# Residue swaps in a nanobody against a predicted ORF protein

The starting design is a 119-residue nanobody that sits against helices of its target, the product of a predicted ORF, or possibly one domain of it. All structures here are computer-generated, and the effects on binding are predicted from them, not measured.

Target: MARYMREDLRNDLKGINEVAKERGKVTYLEAQGRNGYTGLDEYSSITNRCIRTIKCGTPKECLHAALEWAI

Starting nanobody: EVQLVESGGGVVQPGGSLRLSCAASGSGQISRMFAWYRQAPGKQRELVALIIFFASQESADSVKGRFTISRVNAKDTVYLQMNSLRPEDTALYYCYMQKMQMMLMTIYWGQGTLVTVSS

The predicted pose of the binder on its target:
Amino acid sequence: MARYMREDLRNDLKGINEVAKERGKVTYLEAQGRNGYTGLDEYSSITNRCIRTIKCGTPKECLHAALEWAI
Amino acid sequence: EVQLVESGGGVVQPGGSLRLSCAASGSGQISRMFAWYRQAPGKQRELVALIIFFASQESADSVKGRFTISRVNAKDTVYLQMNSLRPEDTALYYCYMQKMQMMLMTIYWGQGTLVTVSS
Repeated sequence: MARYMREDLRNDLKGINEVAKERGKVTYLEAQGRNGYTGLDEYSSITNRCIRTIKCGTPKECLHAALEWAI
Repeated sequence: EVQLVESGGGVVQPGGSLRLSCAASGSGQISRMFAWYRQAPGKQRELVALIIFFASQESADSVKGRFTISRVNAKDTVYLQMNSLRPEDTALYYCYMQKMQMMLMTIYWGQGTLVTVSS
């Protein structure tokens, strides 16, 4: 894909969240639209409430942050 | 349908380098996510490095700066470059691939390639 969009990030987060779950995390990431950028938020798998924002930026910058979070 | 075959393991002295390869066969489309895991005797399997797409990658803190996962464009082949090897890196190294089709995720594991770091 020549350009990495927020929807591509959402799809890749499914795989990242699976790896995180295998590693025993009880949280997951979701991408949210903002005014002109993407927010990457961490949610509790127990409450489904947002705990914190991991990164704000382009979808690619958020992907990098998601990888660091999962590893 | 899809098979992952690792190669490149062997015996190396501390401080040495190895490059592991993983070839995915039987795929009609390029998979987006690969990883390397390792398991030392008596230990739990641990994630070592993860790559999504061709350039978005990260390595675990224990190997950061020493191990790099990479992928060749136009191939379902991934590498793990392992530098400055230490005895604690001794383990069976597994290739891991995720494939997502029609909302179904399938996980593929290789058979493993052994890396031994000793004098």

Numbering is sequential along each chain, with no antibody scheme. In CDR1, Arg32 forms a salt bridge with target Asp12, and Met33 covers target Gly15 and Ile16. In CDR2, Leu50, Ile52 and Glu58 gather around target Leu67. In CDR3, Gln98 hydrogen-bonds to the target's Gly15 backbone, while Tyr96, Met100 and Met105 meet target Val19, Lys14 and Glu18, respectively. Framework Tyr37 hydrogen-bonds to target Glu22. Each design is compared with the parent sequence, the best one up to that point.

(1) Q57V with E58F is far less likely to bind, by the model. Binder position 57 contributes little contact either way. Phe58 meets target Leu67, Glu68 and Ile71 as the glutamate does, without its like charge beside Glu68, but contacts elsewhere with target Leu63, Val19 and Lys14 are lost. The ring may be too bulky, although the swaps are not separated.

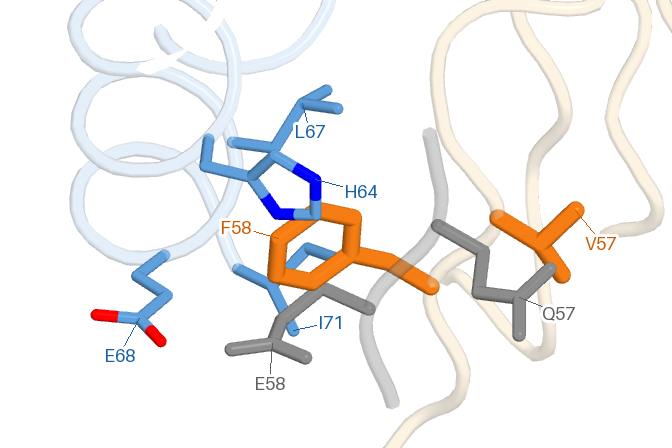
E58F and Q57V are shown with old side chains in gray, new ones in orange, and target His64, Leu67, Glu68 and Ile71 in blue. In every panel, a dashed line is a polar contact in that particular model; a bond that most other predictions lack is treated as absent in the text.

(2) Combining Q57K, E58Y and Q98W makes predicted binding much less likely. The nanobody shifts: position 58 moves from the target's Leu67 patch to Lys14, Gly15 and Glu18, while position 98 gives up its hydrogen bond and lands on target Leu63, His64 and Leu67. Lys57 only grazes target Val19. This exchange of helices suggests that the original arrangement cannot accommodate the combination.

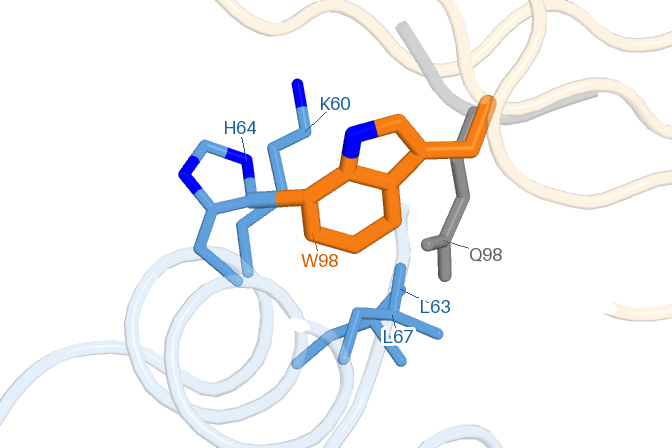
Q98W appears beside target Lys60, Leu63, His64 and Leu67, with the old binder overlaid on the new pose.

(3) S59I alone leaves the design far less likely to bind in the model. The binder's small, polar Ser59 only brushes target Ile71, and with isoleucine the nanobody cannot be placed reliably. So slight a contact does not explain the loss.

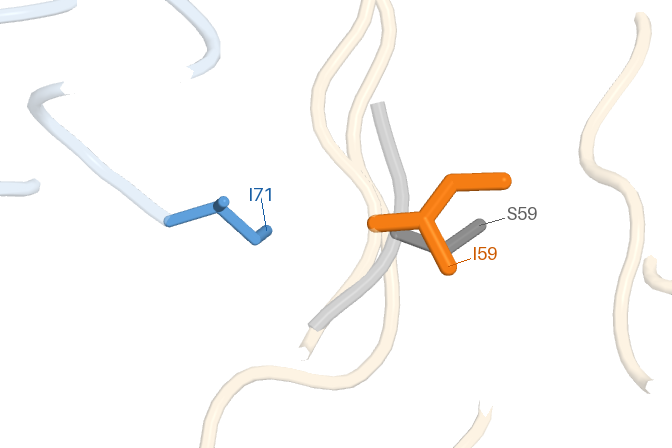
S59I is shown near target Ile71, with the variant laid onto the earlier pose.

(4) With L50A and F53L, the modelled likelihood of binding falls sharply. In the parent sequence, Leu50 rests against target Leu67 and Phe53 has no lasting contact. The variant has no dependable placement. Alanine may be too short to maintain the hydrophobic contact, but F53L could also contribute.

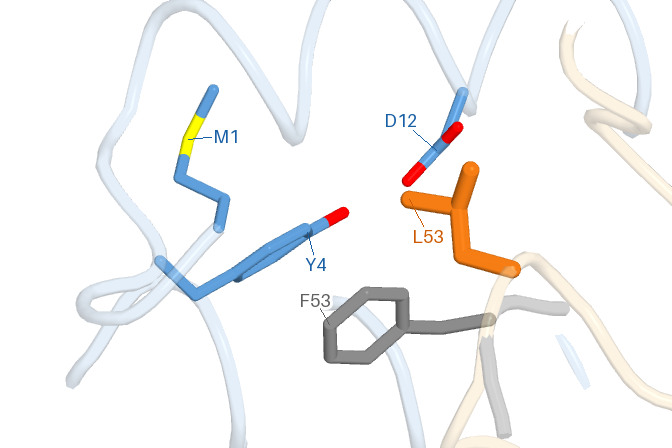
F53L is laid onto the earlier pose near target Met1, Tyr4 and Asp12.

(5) M105V is about as likely to bind as the parent sequence, by the model. Valine keeps methionine's contact with target Glu18 and adds Lys14, so a shorter, branched side chain appears tolerated. The swap is not kept.

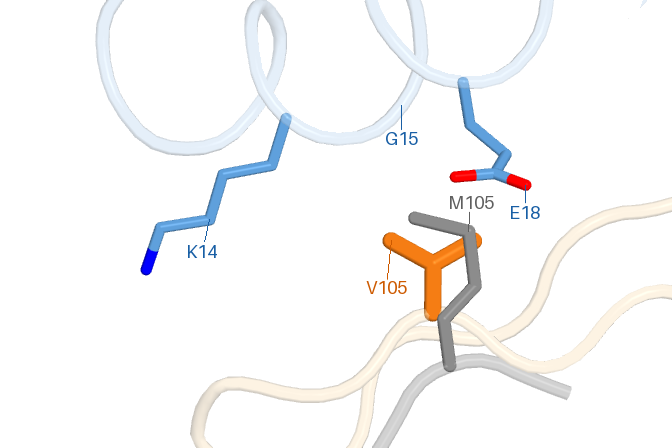
M105V is shown with target Lys14, Gly15 and Glu18.

(6) A design with L50F, Q98W and M105K is predicted to be much less likely to bind. The original residues meet target Leu67, Gly15 and Glu18, respectively, and their replacements yield no trustworthy complex. Lysine could in principle pair with Glu18, but the larger rings may crowd the interface, and tryptophan lacks glutamine's hydrogen-bonding amide.

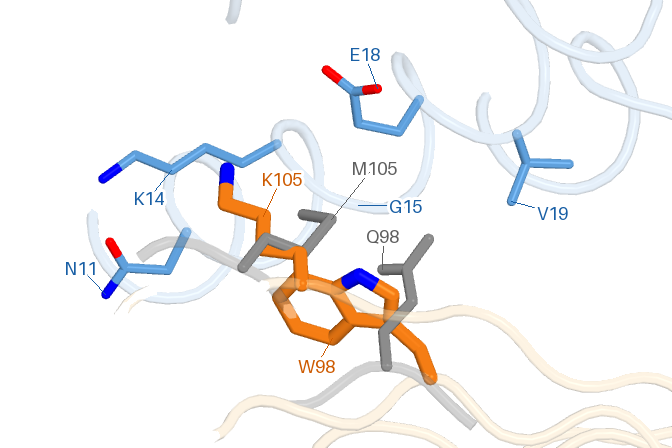
Q98W and M105K appear with target Asn11, Lys14, Gly15, Glu18 and Val19.

(7) E58Y by itself makes binding far less likely, according to the model. Tyrosine retains the contacts with target Leu67, Glu68 and Ile71. Binder Met33 gains target Val19, while binder Ser56 and Met100 lose target Leu63 and Lys14. Both losses also occur in design 1, suggesting that a ring here costs more than removing the charge repulsion gains.

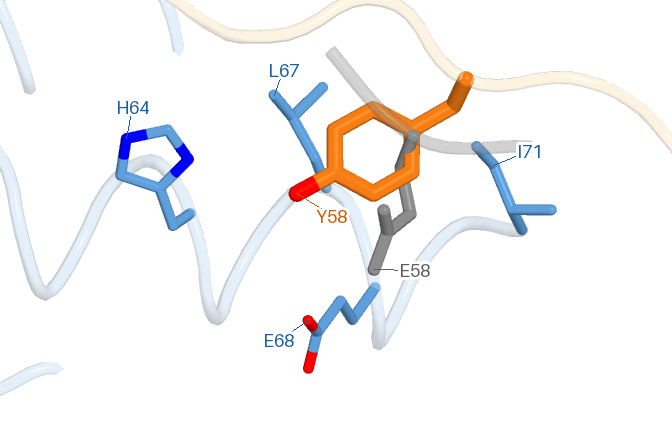
E58Y is shown among target His64, Leu67, Glu68 and Ile71.

(8) I52L with M105I is more likely to bind, by the model, and becomes the parent sequence. Leu52 keeps target Asp12 and Ile16 but leaves Leu67, and Ile105 meets target Lys14 as well as Glu18. The nanobody shifts, so that its Phe53 backbone hydrogen-bonds to target Asp12 and its Phe54 reaches target Asp8 and Asn11. Its Arg32 salt bridge and Tyr37 hydrogen bond are lost. Both swaps preserve hydrophobicity, so shape probably matters, though neither can be credited alone.

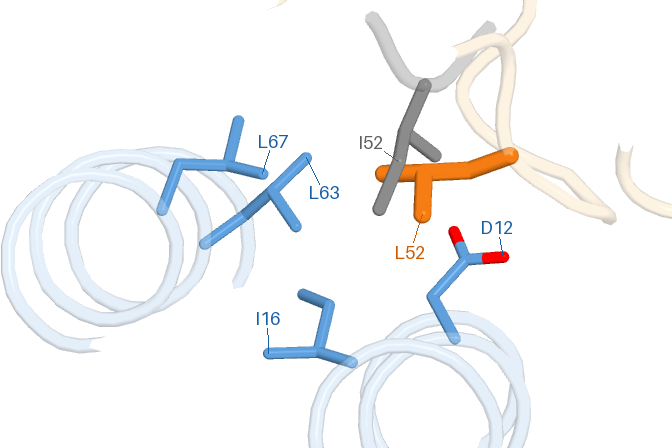
I52L is shown with target Asp12, Ile16, Leu63 and Leu67.

(9) Q98Y, M100T and I107R together greatly lower the computed likelihood of binding. Arg107 forms salt bridges with target Glu18 and Glu22, where isoleucine simply lies against Glu18. However, Tyr98 lacks the hydrogen bond to target Gly15, position 100 loses target Asn11 and Lys14, and the pose shifts. The new charge pairs apparently cannot offset these changes.

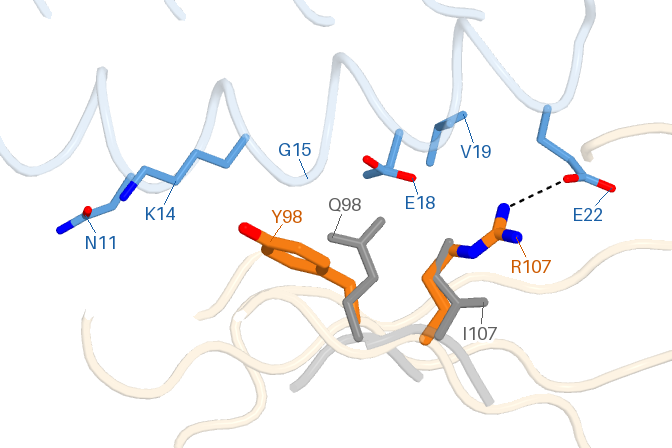
Q98Y and I107R appear with target residues including Gly15, Glu18 and Glu22.

(10) The L50Y, F53P and I105Y design is far less likely to bind in the model. It docks differently, with Tyr50 extending beyond target Leu67 to Leu63, His64 and a hydrogen bond with the Lys60 backbone. Tyr105 trades target Glu18 for Asn11. Position 53 loses its backbone hydrogen bond to target Asp12, possibly because proline constrains the loop and has no amide hydrogen.

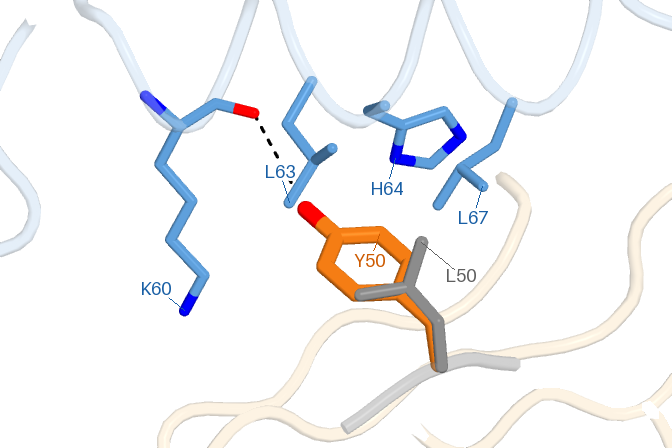
L50Y appears beside target Lys60, Leu63, His64 and Leu67, with the old binder overlaid on the new pose.

(11) Pairing F54Y with Y96I makes predicted binding much less likely. Position 54 leaves target Asp8, Asn11 and Asp12 for Tyr4, and Ile96 does not maintain tyrosine's contact with target Val19. Binder Arg32 regains its salt bridge, but the CDR2 backbone hydrogen bonds to target Asp12 disappear. Either swap could be responsible.

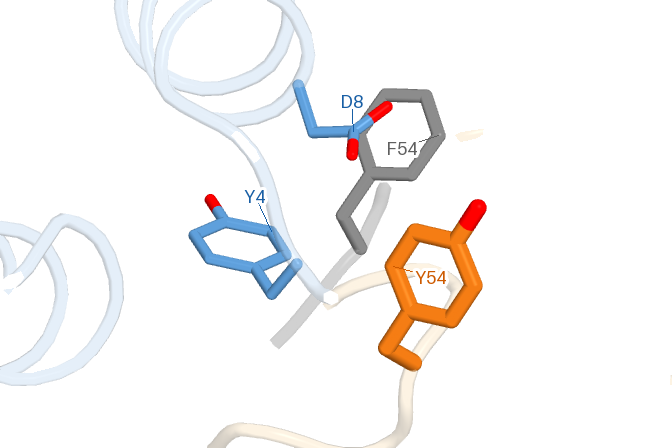
F54Y is shown near target Tyr4 and Asp8, with the old binder superimposed on the new pose.

(12) With L50P, F53I and Y96E, the model finds binding far less likely. No reliable arrangement replaces these positions' contacts with target Leu67, Asp12 and Val19. Proline may distort the strand leading into CDR2, and glutamate would put a charge beside the hydrophobic valine.

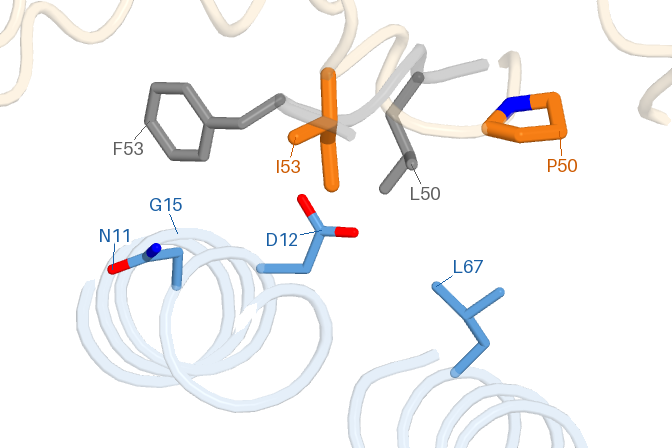
F53I and L50P are laid onto the earlier pose near target Asn11, Asp12, Gly15 and Leu67.

(13) Q98H plus I107L is also much less likely to bind, by the model. In the parent sequence both positions touch target Glu18, and Gln98 hydrogen-bonds to target Gly15. The variant's placement is uncertain. Histidine may not reproduce glutamine's reach, although an effect of I107L cannot be excluded.

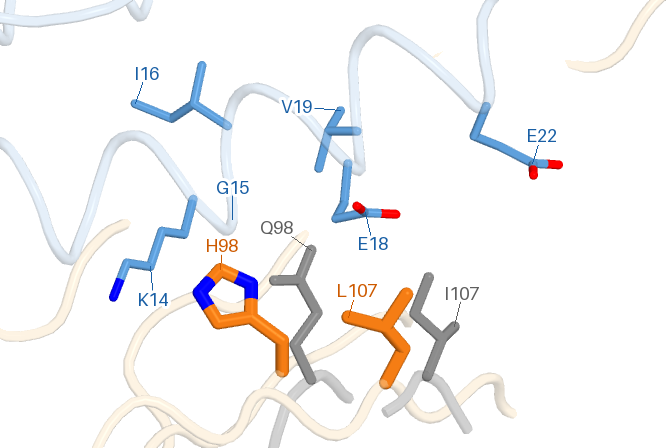
Q98H and I107L appear with target residues including Gly15, Glu18 and Val19.

(14) F54D, M100Q and I107V leave the predicted likelihood of binding about unchanged. In a different pose, position 54 leaves the target's Asp12 region to touch Met1 and hydrogen-bond to the Tyr4 backbone. Position 100 loses target Asn11 and Lys14, and Val107 moves from target Glu18 to Gly15 and Val19. Gains and losses may cancel, and the parent sequence stays.

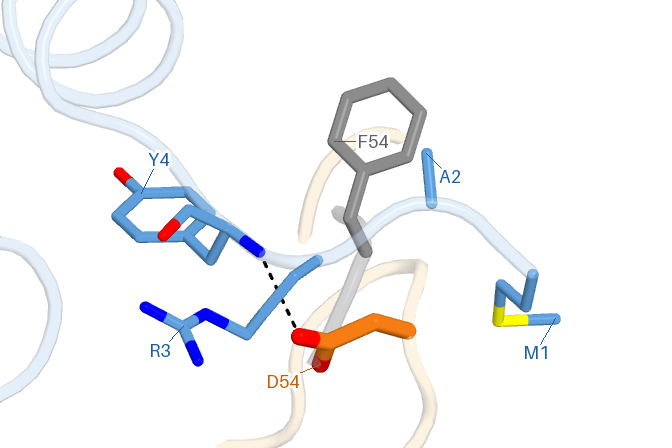
F54D appears beside target Met1, Ala2, Arg3 and Tyr4, with the old binder overlaid on the new pose.

(15) The single swap F54N makes binding more likely in the model and is carried forward. Phenylalanine contacts target Asp8, Asn11 and Asp12, whereas asparagine only skims the surface. Binder Arg32 recovers its salt bridge to Asp12, and binder Met33 gains target Ile16 and Val19, although the CDR2 backbone hydrogen bonds and some hydrophobic contacts are lost. A smaller, polar residue may let the rest of the interface settle better.

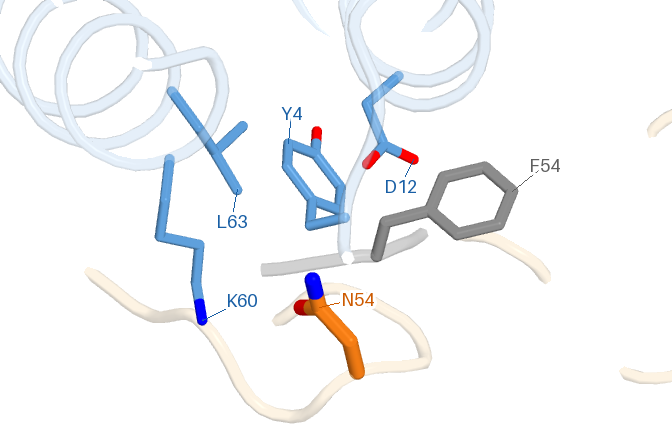
F54N is shown with target Tyr4, Asp12, Lys60 and Leu63, with the old binder superimposed on the new pose.

(16) L52F with Y96D is predicted to be far less likely to bind. In the parent sequence Leu52 lies against target Asp12, Leu63 and Leu67, and Tyr96 against target Val19. The variant finds no convincing position. Crowding by phenylalanine and a short, charged aspartate facing valine are both plausible causes.

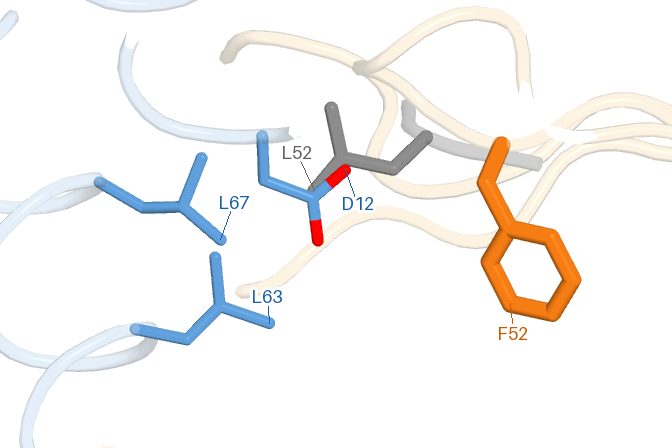
L52F is shown with target Asp12, Leu63 and Leu67.

(17) After M102G, binding is about equally likely, by the model. Neither methionine nor glycine at this CDR3 position touches the target consistently, which probably explains the tolerance. The swap is not retained.

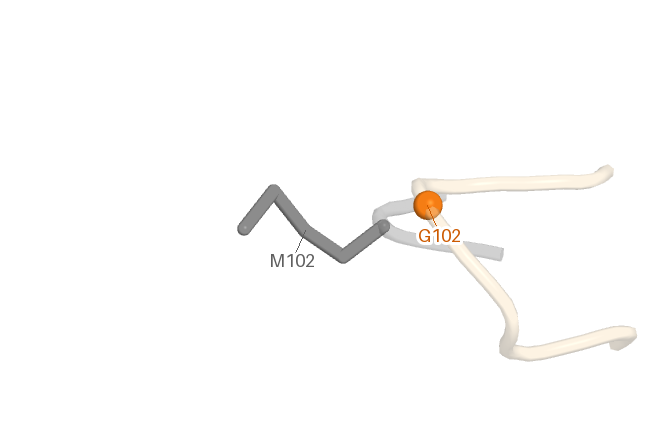
M102G is shown with no target residue close enough to draw.

(18) I30S, M33L and E58A give a design that is more likely to bind, by the model, and all are kept. Binder position 30 has no lasting contact before or after, and Leu33 retains target Gly15 and Val19 but loses Ile16. Ala58 still touches target Leu67 and Ile71 without placing a negative charge beside Glu68. Binder Lys64 now forms a salt bridge with that glutamate, and binder Leu50 regains target Leu67. Removing repulsion without adding bulk is a plausible explanation, but E58A is not tested alone.

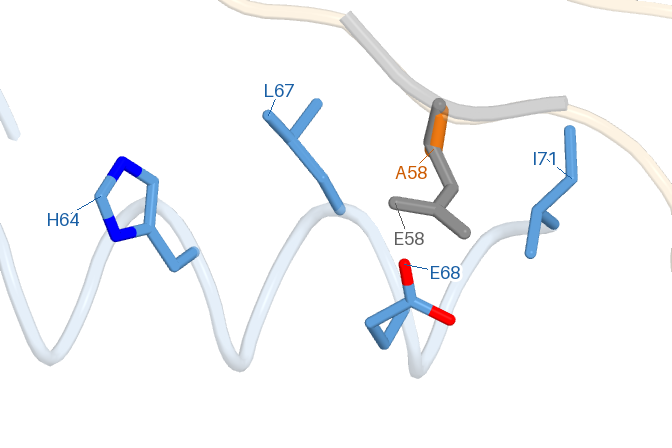
E58A is shown among target His64, Leu67, Glu68 and Ile71.

Design 18 is the best overall, carrying I30S, M33L, I52L, F54N, E58A and M105I. By the model it is far more likely to bind than the starting design, and its interface is predicted with confidence.

Final nanobody: EVQLVESGGGVVQPGGSLRLSCAASGSGQSSRLFAWYRQAPGKQRELVALILFNASQASADSVKGRFTISRVNAKDTVYLQMNSLRPEDTALYYCYMQKMQMMLITIYWGQGTLVTVSS

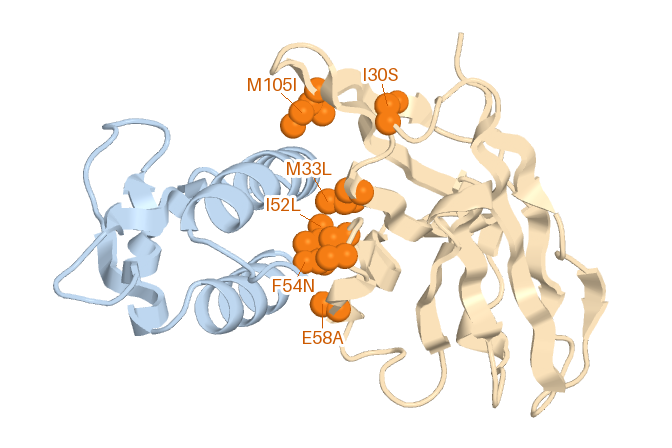
The final complex shows the target in pale blue and the binder in pale orange, with side chains that differ from the start as orange spheres.

The predictions favor a binder that covers this target's helices with mostly aliphatic side chains. Binder Leu47, Leu50, Leu52 and Ala58 share the target patch of Ile16, Leu63, Leu67 and Ile71. Binder Leu33 and Tyr96 cover target Val19, while binder Ile105 and Ile107 lie along target Glu18. Polar anchors complete the fit: binder Gln98 hydrogen-bonds to the target's Gly15 backbone, and framework Arg45 and Lys64 pair with target Glu22 and Glu68.

They also favor asparagine over phenylalanine at binder position 54, and a small, neutral side chain at 58. The clearest things to avoid are an aromatic ring at 58 and isoleucine at 59. Replacing binder Leu50, Tyr96 or Gln98 is tested only alongside other swaps, but every such design is predicted to be far less likely to bind, so these residues are best retained.